User: The target is a DUF6984 domain-containing protein from Betaproteobacteria: MRTLLDDEIPLLRRLLVLGGRQERTDHLLIEPLADGGMGSFRIGEFAAVRKLGYTAAEVHFSDADGILVTAVLNVDTQDQLFEVDVWKVDFSSLQRWPIEGAMASVPSSPLLLRTGSPPSEL
The starting design is a 76-residue minibinder: GPAFIAFVIQAMAELDEKYGHSPEYVTVKYMIRKLGKKLRRKKIVEVLQTLQAMAANGATPEELERYLEEERRKLQ

The predicted pose of the binder on its target:
Amino acid sequence: MRTLLDDEIPLLRRLLVLGGRQERTDHLLIEPLADGGMGSFRIGEFAAVRKLGYTAAEVHFSDADGILVTAVLNVDTQDQLFEVDVWKVDFSSLQRWPIEGAMASVPSSPLLLRTGSPPSEL
Amino acid sequence: GPAFIAFVIQAMAELDEKYGHSPEYVTVKYMIRKLGKKLRRKKIVEVLQTLQAMAANGATPEELERYLEEERRKLQ
Repeated sequence: MRTLLDDEIPLLRRLLVLGGRQERTDHLLIEPLADGGMGSFRIGEFAAVRKLGYTAAEVHFSDADGILVTAVLNVDTQDQLFEVDVWKVDFSSLQRWPIEGAMASVPSSPLLLRTGSPPSEL
Repeated sequence: GPAFIAFVIQAMAELDEKYGHSPEYVTVKYMIRKLGKKLRRKKIVEVLQTLQAMAANGATPEELERYLEEERRKLQ
């Protein structure tokens, strides 16, 4: 387990703001997950049995290869930060962490738009 | 390639549309993401097509979760 890398901070900060969360990032302990290099990480205590409660926020960005990435902030049933789940839609490794301003609530490509879009507006 | 990406996006959009208002779907979506990260593309397509067929037949989120758990166990 470790603290966040500088490149990881913009994503989590954006998710915290969108999710109405007040946690600070500078001492937050995380554990990277074995997810094929997409960069997902568990937040907080890892030895306890914790259950996924809800998703507090979702962002979208384009990776360096132009492929859509979605990232969510998940919160456990005790209302504690649980995990940042990063998903690149072709299941390949993440090549570049997003900077502030590169993240949105809608897909960056018109080909990825859905009818009846979920309430993930910013 | 591009056909694989388009299929995955479309399949997930269909599942989100059908189940996105269900609290239990959060777990299902989480499992799809985690399982897909361990599978080859051919198997990802097979799993998503199965989920689409189950959805078309009125499967509950719990039934989807049970199928995904069975698939996860095969990776041992």
Where do they meet?

Advisor: Binder helix 1 lays hydrophobic side chains over target Ile67, Trp87, Val89, Asp90 and Phe91. From helix 2, Arg33, Lys34 and Lys37 face an acidic patch formed by target Asp35, Glu83 and Asp85, while binder Val26 and Tyr30 cover target Leu52. Helix 3 reaches target Asp90 and Phe91. All structures and outcomes here come from computation, not measurement.

User: What does Arg33Gln/Arg41His do to the starting design?

Advisor: It is predicted to impair binding severely. Binder Arg33 originally forms a salt bridge with target Asp85, hydrogen-bonds to Thr70 and lies against Trp87, while binder Arg41 pairs with target Asp90. The variant cannot be placed reliably. Lost charge pairing is a plausible cause, though neither substitution can be blamed alone.

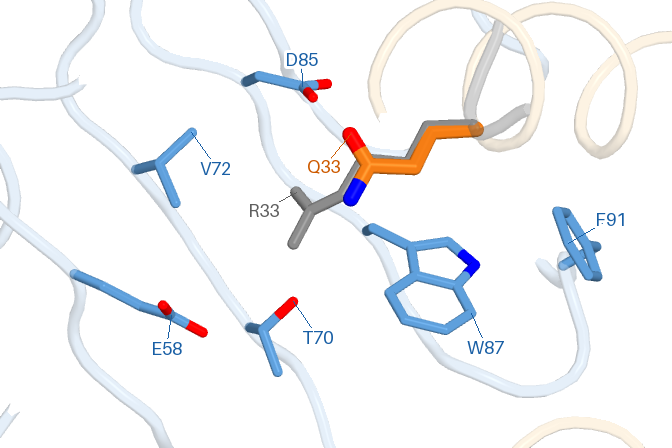
Arg33Gln is overlaid on the earlier pose, with the old side chain gray, the new one orange and target residues, including Thr70, Asp85 and Trp87, blue. Only one of the repeated predictions is pictured each time, with dashes for its possible hydrogen bonds; the text counts only contacts that most of the models share.

User: What about Ile32Thr/Arg33Glu?

Advisor: Predicted binding is greatly reduced, again without a dependable pose. Binder Ile32 has no consistent target contact to lose, but glutamate at position 33 would put a negative charge beside target Asp85. Repulsion is a reasonable inference, although Ile32Thr may contribute.

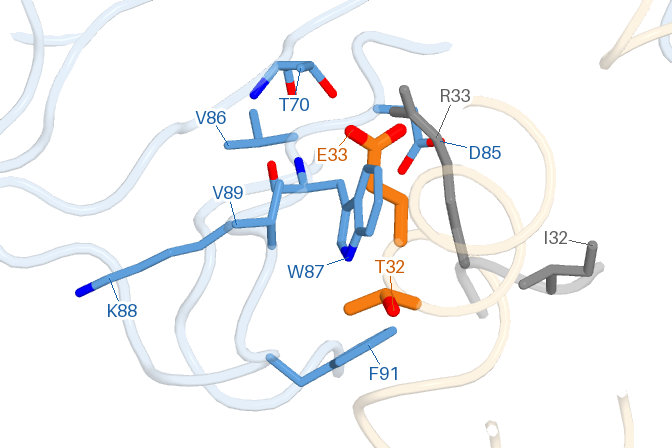
Ile32Thr/Arg33Glu is superimposed on the earlier pose near target Thr70, Asp85 and Trp87.

User: How does Glu17Arg/Lys34Arg fare?

Advisor: The pair is computed to be unfavorable. Binder position 17 makes no steady contact either way. Binder Lys34 pairs with target Glu83, whereas arginine rests against Asp35 instead. The pose moves, and losses include binder Arg33's hydrogen bond to target Thr70. Positive charge alone may not suffice at position 34, but that substitution is not isolated.

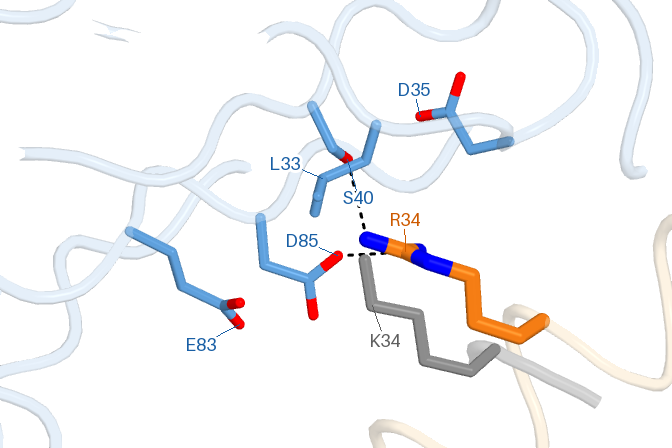
Lys34Arg appears with target Asp35, Glu83 and Asp85.

User: And Val26Leu?

Advisor: It is predicted to destabilize the complex. Both side chains touch target Leu52, but with leucine the binder shifts, and its Tyr30 loses packing against target Leu52 and Glu83. The extra bulk seems to displace a neighbor, despite new contacts from binder Lys37.

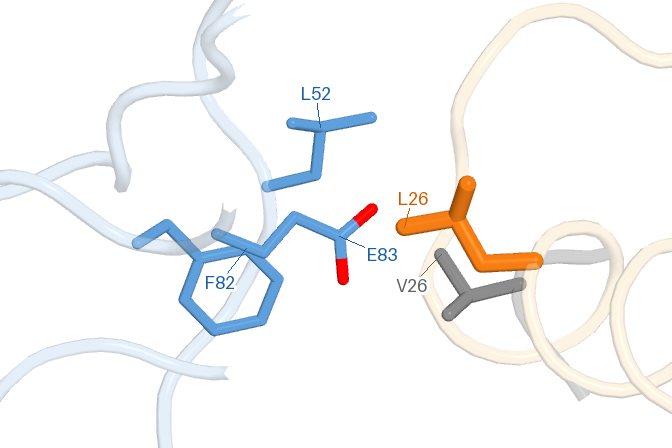
Val26Leu is shown near target Leu52, Phe82 and Glu83, with the old binder laid onto the new pose.

User: What happens with Lys37Leu?

Advisor: Predicted binding is reduced. Binder Lys37 forms salt bridges with target Asp35 and Asp85, plus hydrogen bonds to Ser40 and the Val86 backbone. Leucine preserves the packing against target Asp35 and Met38 but none of those polar bonds, and the pose changes. This pocket appears to favor lysine's charged tip.

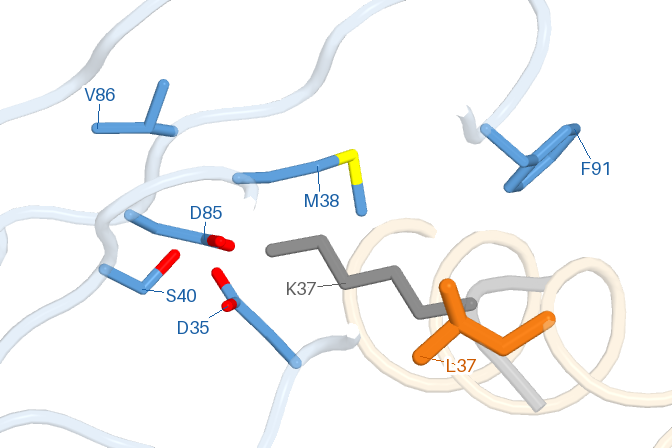
Lys37Leu sits among target Asp35, Met38, Ser40 and Asp85.

User: What is the effect of Ile32Leu?

Advisor: It is predicted to impair binding. Neither side chain steadily touches the target, so any effect is probably indirect. Binder Ile5 and Val26 lose target Ile67 and Leu52, respectively, while binder Arg33 and Lys37 gain contacts, leaving no clear explanation. The starting sequence remains the working design.

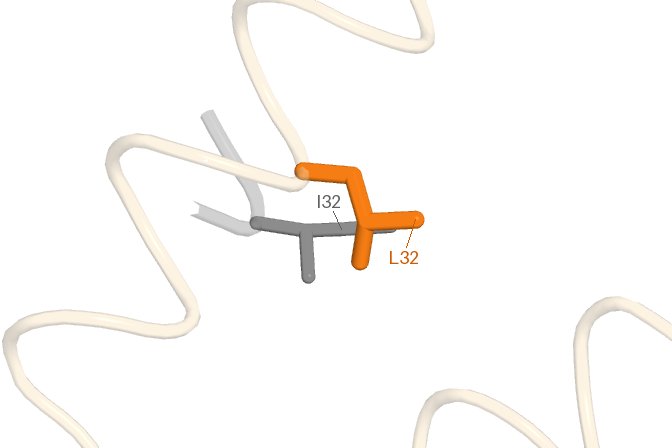
Ile32Leu is shown with no target residue close enough to draw.

User: How about Phe4Tyr/Glu17Leu?

Advisor: Predicted binding is essentially unchanged, and neither substitution is kept. Binder Phe4 lies against target Asp90 and Phe91, while the more polar tyrosine retains only Asp90. Binder position 17 still has no stable partner.

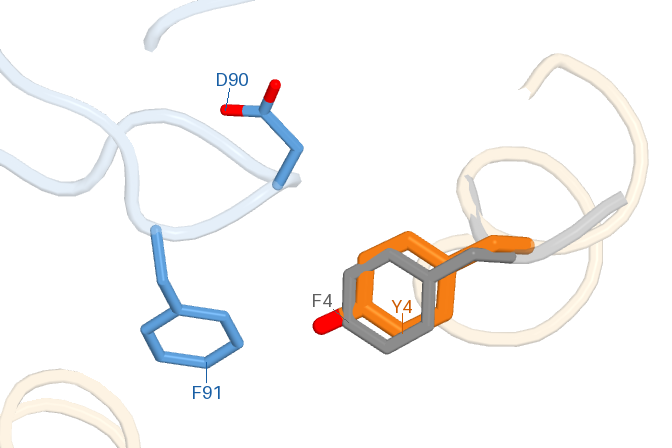
Phe4Tyr is drawn beside target Asp90 and Phe91.

User: What does Gly36Leu do?

Advisor: It is predicted to improve binding and joins the working design. Binder Gly36, lacking a side chain, only grazes target Phe91. Leucine settles against that ring, probably burying more hydrophobic surface. Binder Tyr30 also gains target Phe82, and binder Lys37 gains target Trp87, although binder Ile5 loses target Ile67 and binder Arg41 loses its salt bridge.

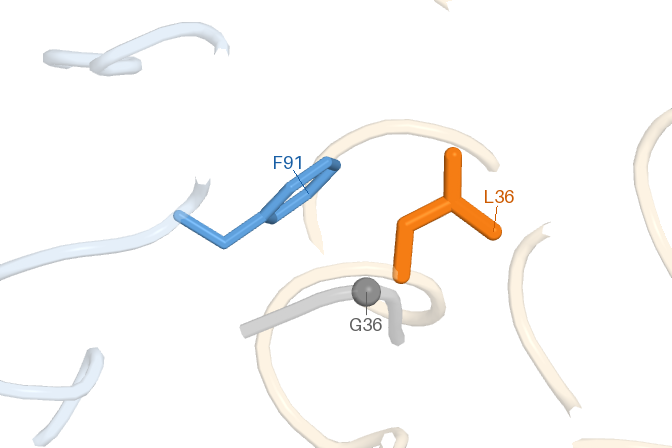
Gly36Leu is shown next to target Phe91.

User: On that background, what about Arg33Tyr?

Advisor: It is computed to be strongly unfavorable. In the working design, binder Arg33 pairs with target Asp85 and hydrogen-bonds to Thr70 and the backbones of both. Tyrosine retains only the contact with target Trp87, and the binder shifts, pulling its Val26 off target Leu52. An aromatic ring apparently cannot replace arginine's polar network.

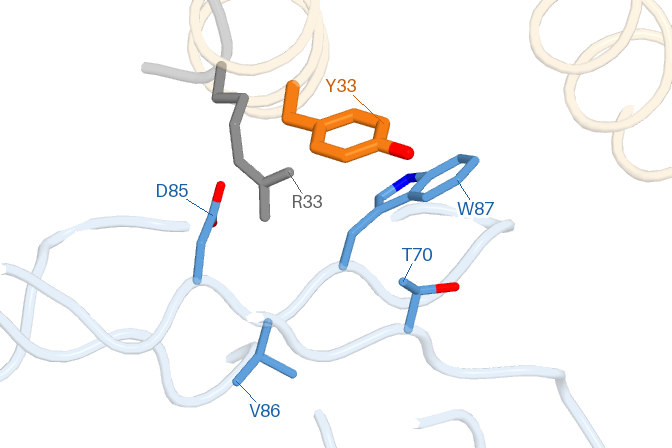
Arg33Tyr appears with target Thr70, Asp85 and Trp87.

User: And Ile9Leu/Ile44Arg?

Advisor: This variant is predicted to stabilize the complex, and both substitutions carry forward. Binder Leu9 keeps target Val89 and also reaches Leu111, perhaps because its branching fits this hydrophobic patch better. Binder Arg44 leans on target Phe91, as isoleucine does. Binder Arg33 loses its hydrogen bond to the target Thr70 side chain. Neither substitution can take sole credit.

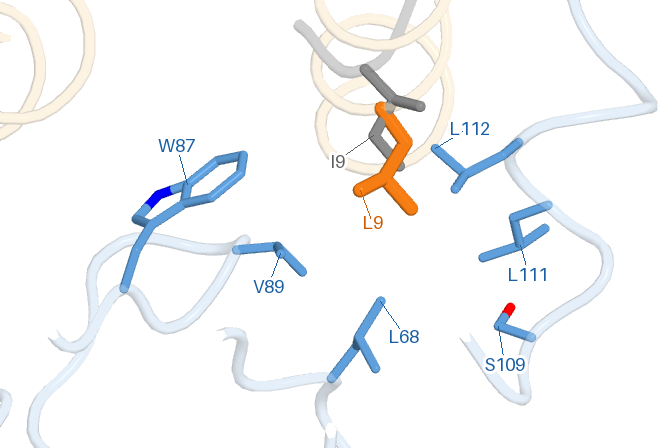
Ile9Leu is shown among target Trp87, Val89 and Leu111.

User: What comes of Gln10Tyr?

Advisor: It is computed to be about neutral and is not adopted. Binder Gln10 skims target Leu111, Arg114 and Thr115, whereas tyrosine rests on Pro118. A ring against proline is reasonable chemistry, but brings no evident gain here.

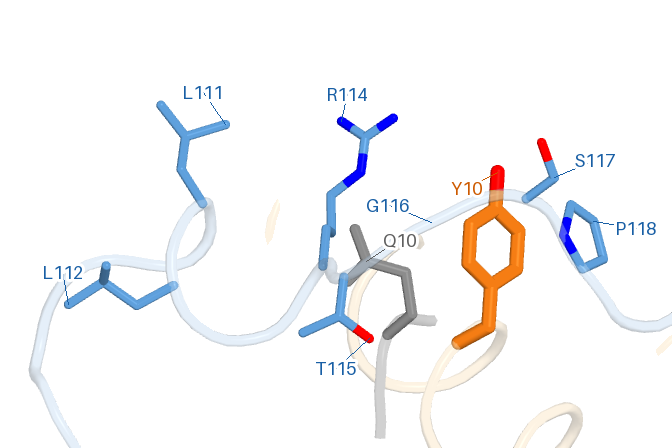
Gln10Tyr lies near target Leu111, Arg114, Thr115 and Pro118.

User: How does Lys34Asn compare?

Advisor: Predicted binding is reduced. Binder Lys34 now forms salt bridges with target Glu83 and Asp85, while the shorter, neutral asparagine hardly reaches Asp85. Losing that charge pairing probably outweighs binder Arg33's regained hydrogen bond to target Thr70.

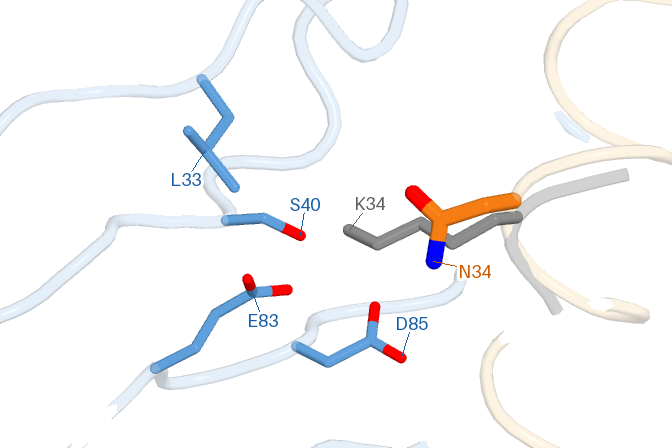
Lys34Asn is drawn with target Glu83 and Asp85.

User: What about Leu9Ile/Lys37Ala?

Advisor: The pair is predicted to destabilize the complex greatly. Isoleucine at binder position 9 touches target Leu112 instead of Val89 and Leu111. Binder Ala37 gives up lysine's salt bridges and hydrogen bonds, and only brushes target Asp35, Met38 and Phe91. Lys37Leu suggests that removing lysine matters, but the reversion at position 9 may add to the damage.

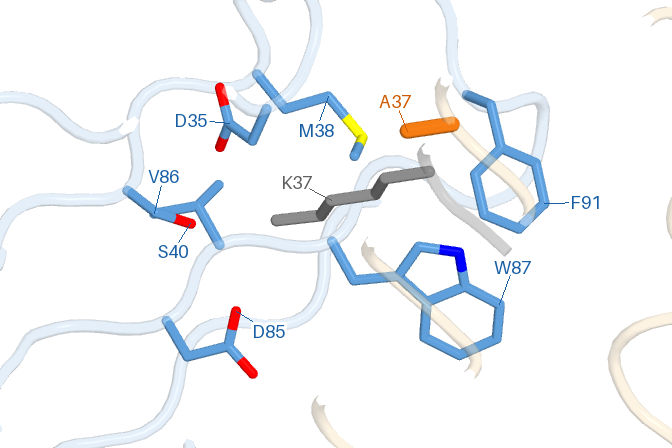
Lys37Ala appears among target Asp35, Met38, Ser40 and Asp85.

User: What does Arg33Phe give?

Advisor: Predicted binding is sharply reduced. Phenylalanine stays against target Trp87 but cannot supply arginine's salt bridge or hydrogen bonds. In the altered pose, binder Lys34 also loses its acidic partners and approaches the positively charged target Arg42, which may compound the loss.

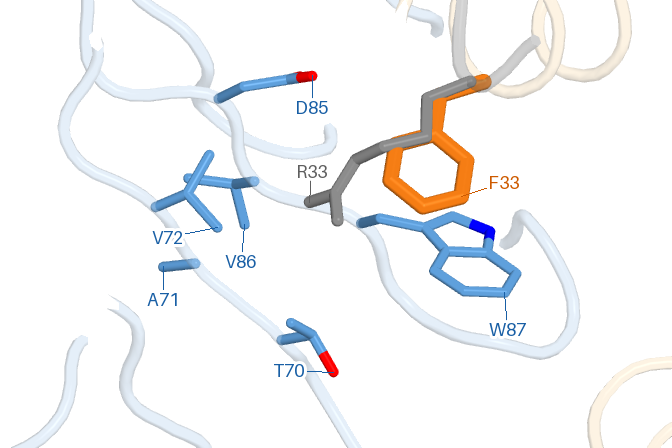
Arg33Phe is shown beside target Thr70, Asp85 and Trp87.

User: And Arg33Thr?

Advisor: It is computed to be unfavorable, though less drastically than phenylalanine. Threonine scarcely meets target Asp85, arginine's polar bonds and packing against target Trp87 disappear, and the binder moves. A small side chain may be easier to accommodate than a ring, while still leaving arginine's role unfilled.

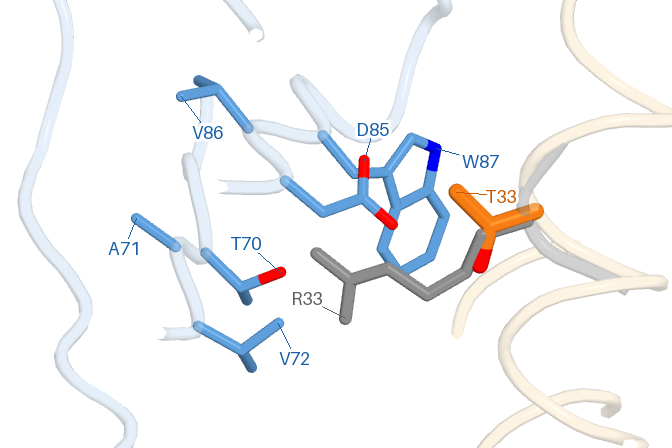
Arg33Thr is drawn near target Thr70, Val72, Asp85 and Trp87.

User: How does Lys29Tyr turn out?

Advisor: It is predicted to impair binding severely. Binder Lys29 lightly touches target Glu58, and tyrosine just grazes target Arg114. The binder repositions: despite some new contacts, its Val26 leaves target Leu52 and Tyr54, and its Tyr30 loses a hydrogen bond to target Arg42. Added bulk or lost charge could be responsible, but the faint local contacts do not explain so large an effect.

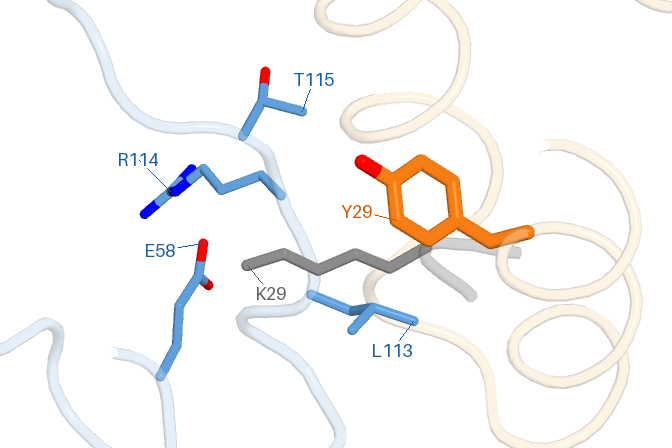
Lys29Tyr appears with target Glu58 and Arg114.

User: What happens with Gln10Arg?

Advisor: Predicted binding is about unchanged, so the working design keeps glutamine. Arginine exchanges its glancing contacts for a similarly light touch on target Leu113. Binder Leu9 gains target Leu113 and binder Arg41 pairs with target Glu121, without apparent net benefit.

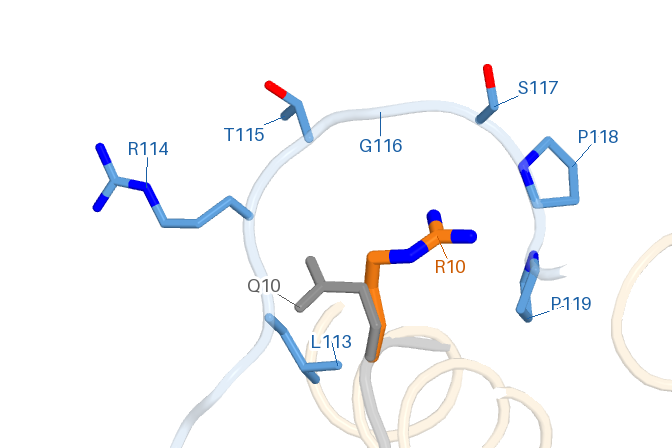
Gln10Arg is shown near target Leu113, Arg114 and Pro118.

User: Which design is best overall?

Advisor: The one carrying Ile9Leu/Gly36Leu/Ile44Arg, with a confidently modelled interface and predicted binding greatly improved over the start: GPAFIAFVLQAMAELDEKYGHSPEYVTVKYMIRKLLKKLRRKKRVEVLQTLQAMAANGATPEELERYLEEERRKLQ

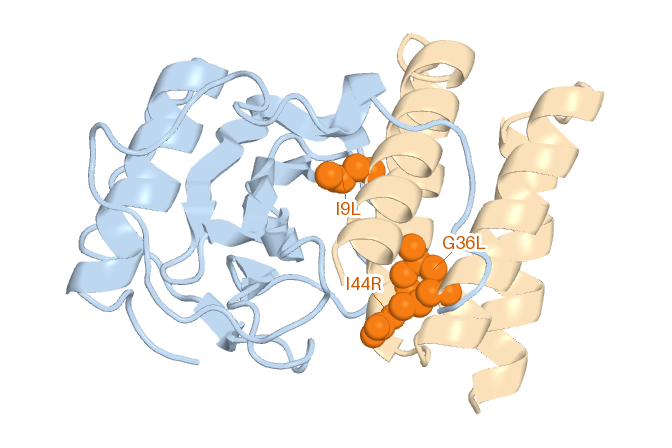
The final complex shows the target in pale blue and the binder in pale orange, with Ile9Leu/Gly36Leu/Ile44Arg as orange spheres.

User: What does this target want from a binder?

Advisor: The predictions favor long, positive side chains on helix 2 facing the acidic patch. Binder Arg33 combines charge pairing with target Asp85, backbone hydrogen bonds and packing against Trp87. Binder Lys34 serves target Glu83 and Asp85, and binder Lys37 links target Asp35, Ser40 and Asp85.

Around that center, they favor fitted hydrophobic contacts: binder Leu36 and Phe4 on target Phe91, binder Val8 and Met12 on target Trp87, and binder Val26 and Tyr30 on target Leu52. Binder Leu9 and Arg44 are favored as a pair, while position 10 tolerates different chemistries.

The predictions argue against neutralizing or reversing the central charges, enlarging binder Val26 to leucine or replacing binder Lys29 with tyrosine. They also favor keeping binder Ile32, a reminder that a residue with no steady target contact is not necessarily free to change.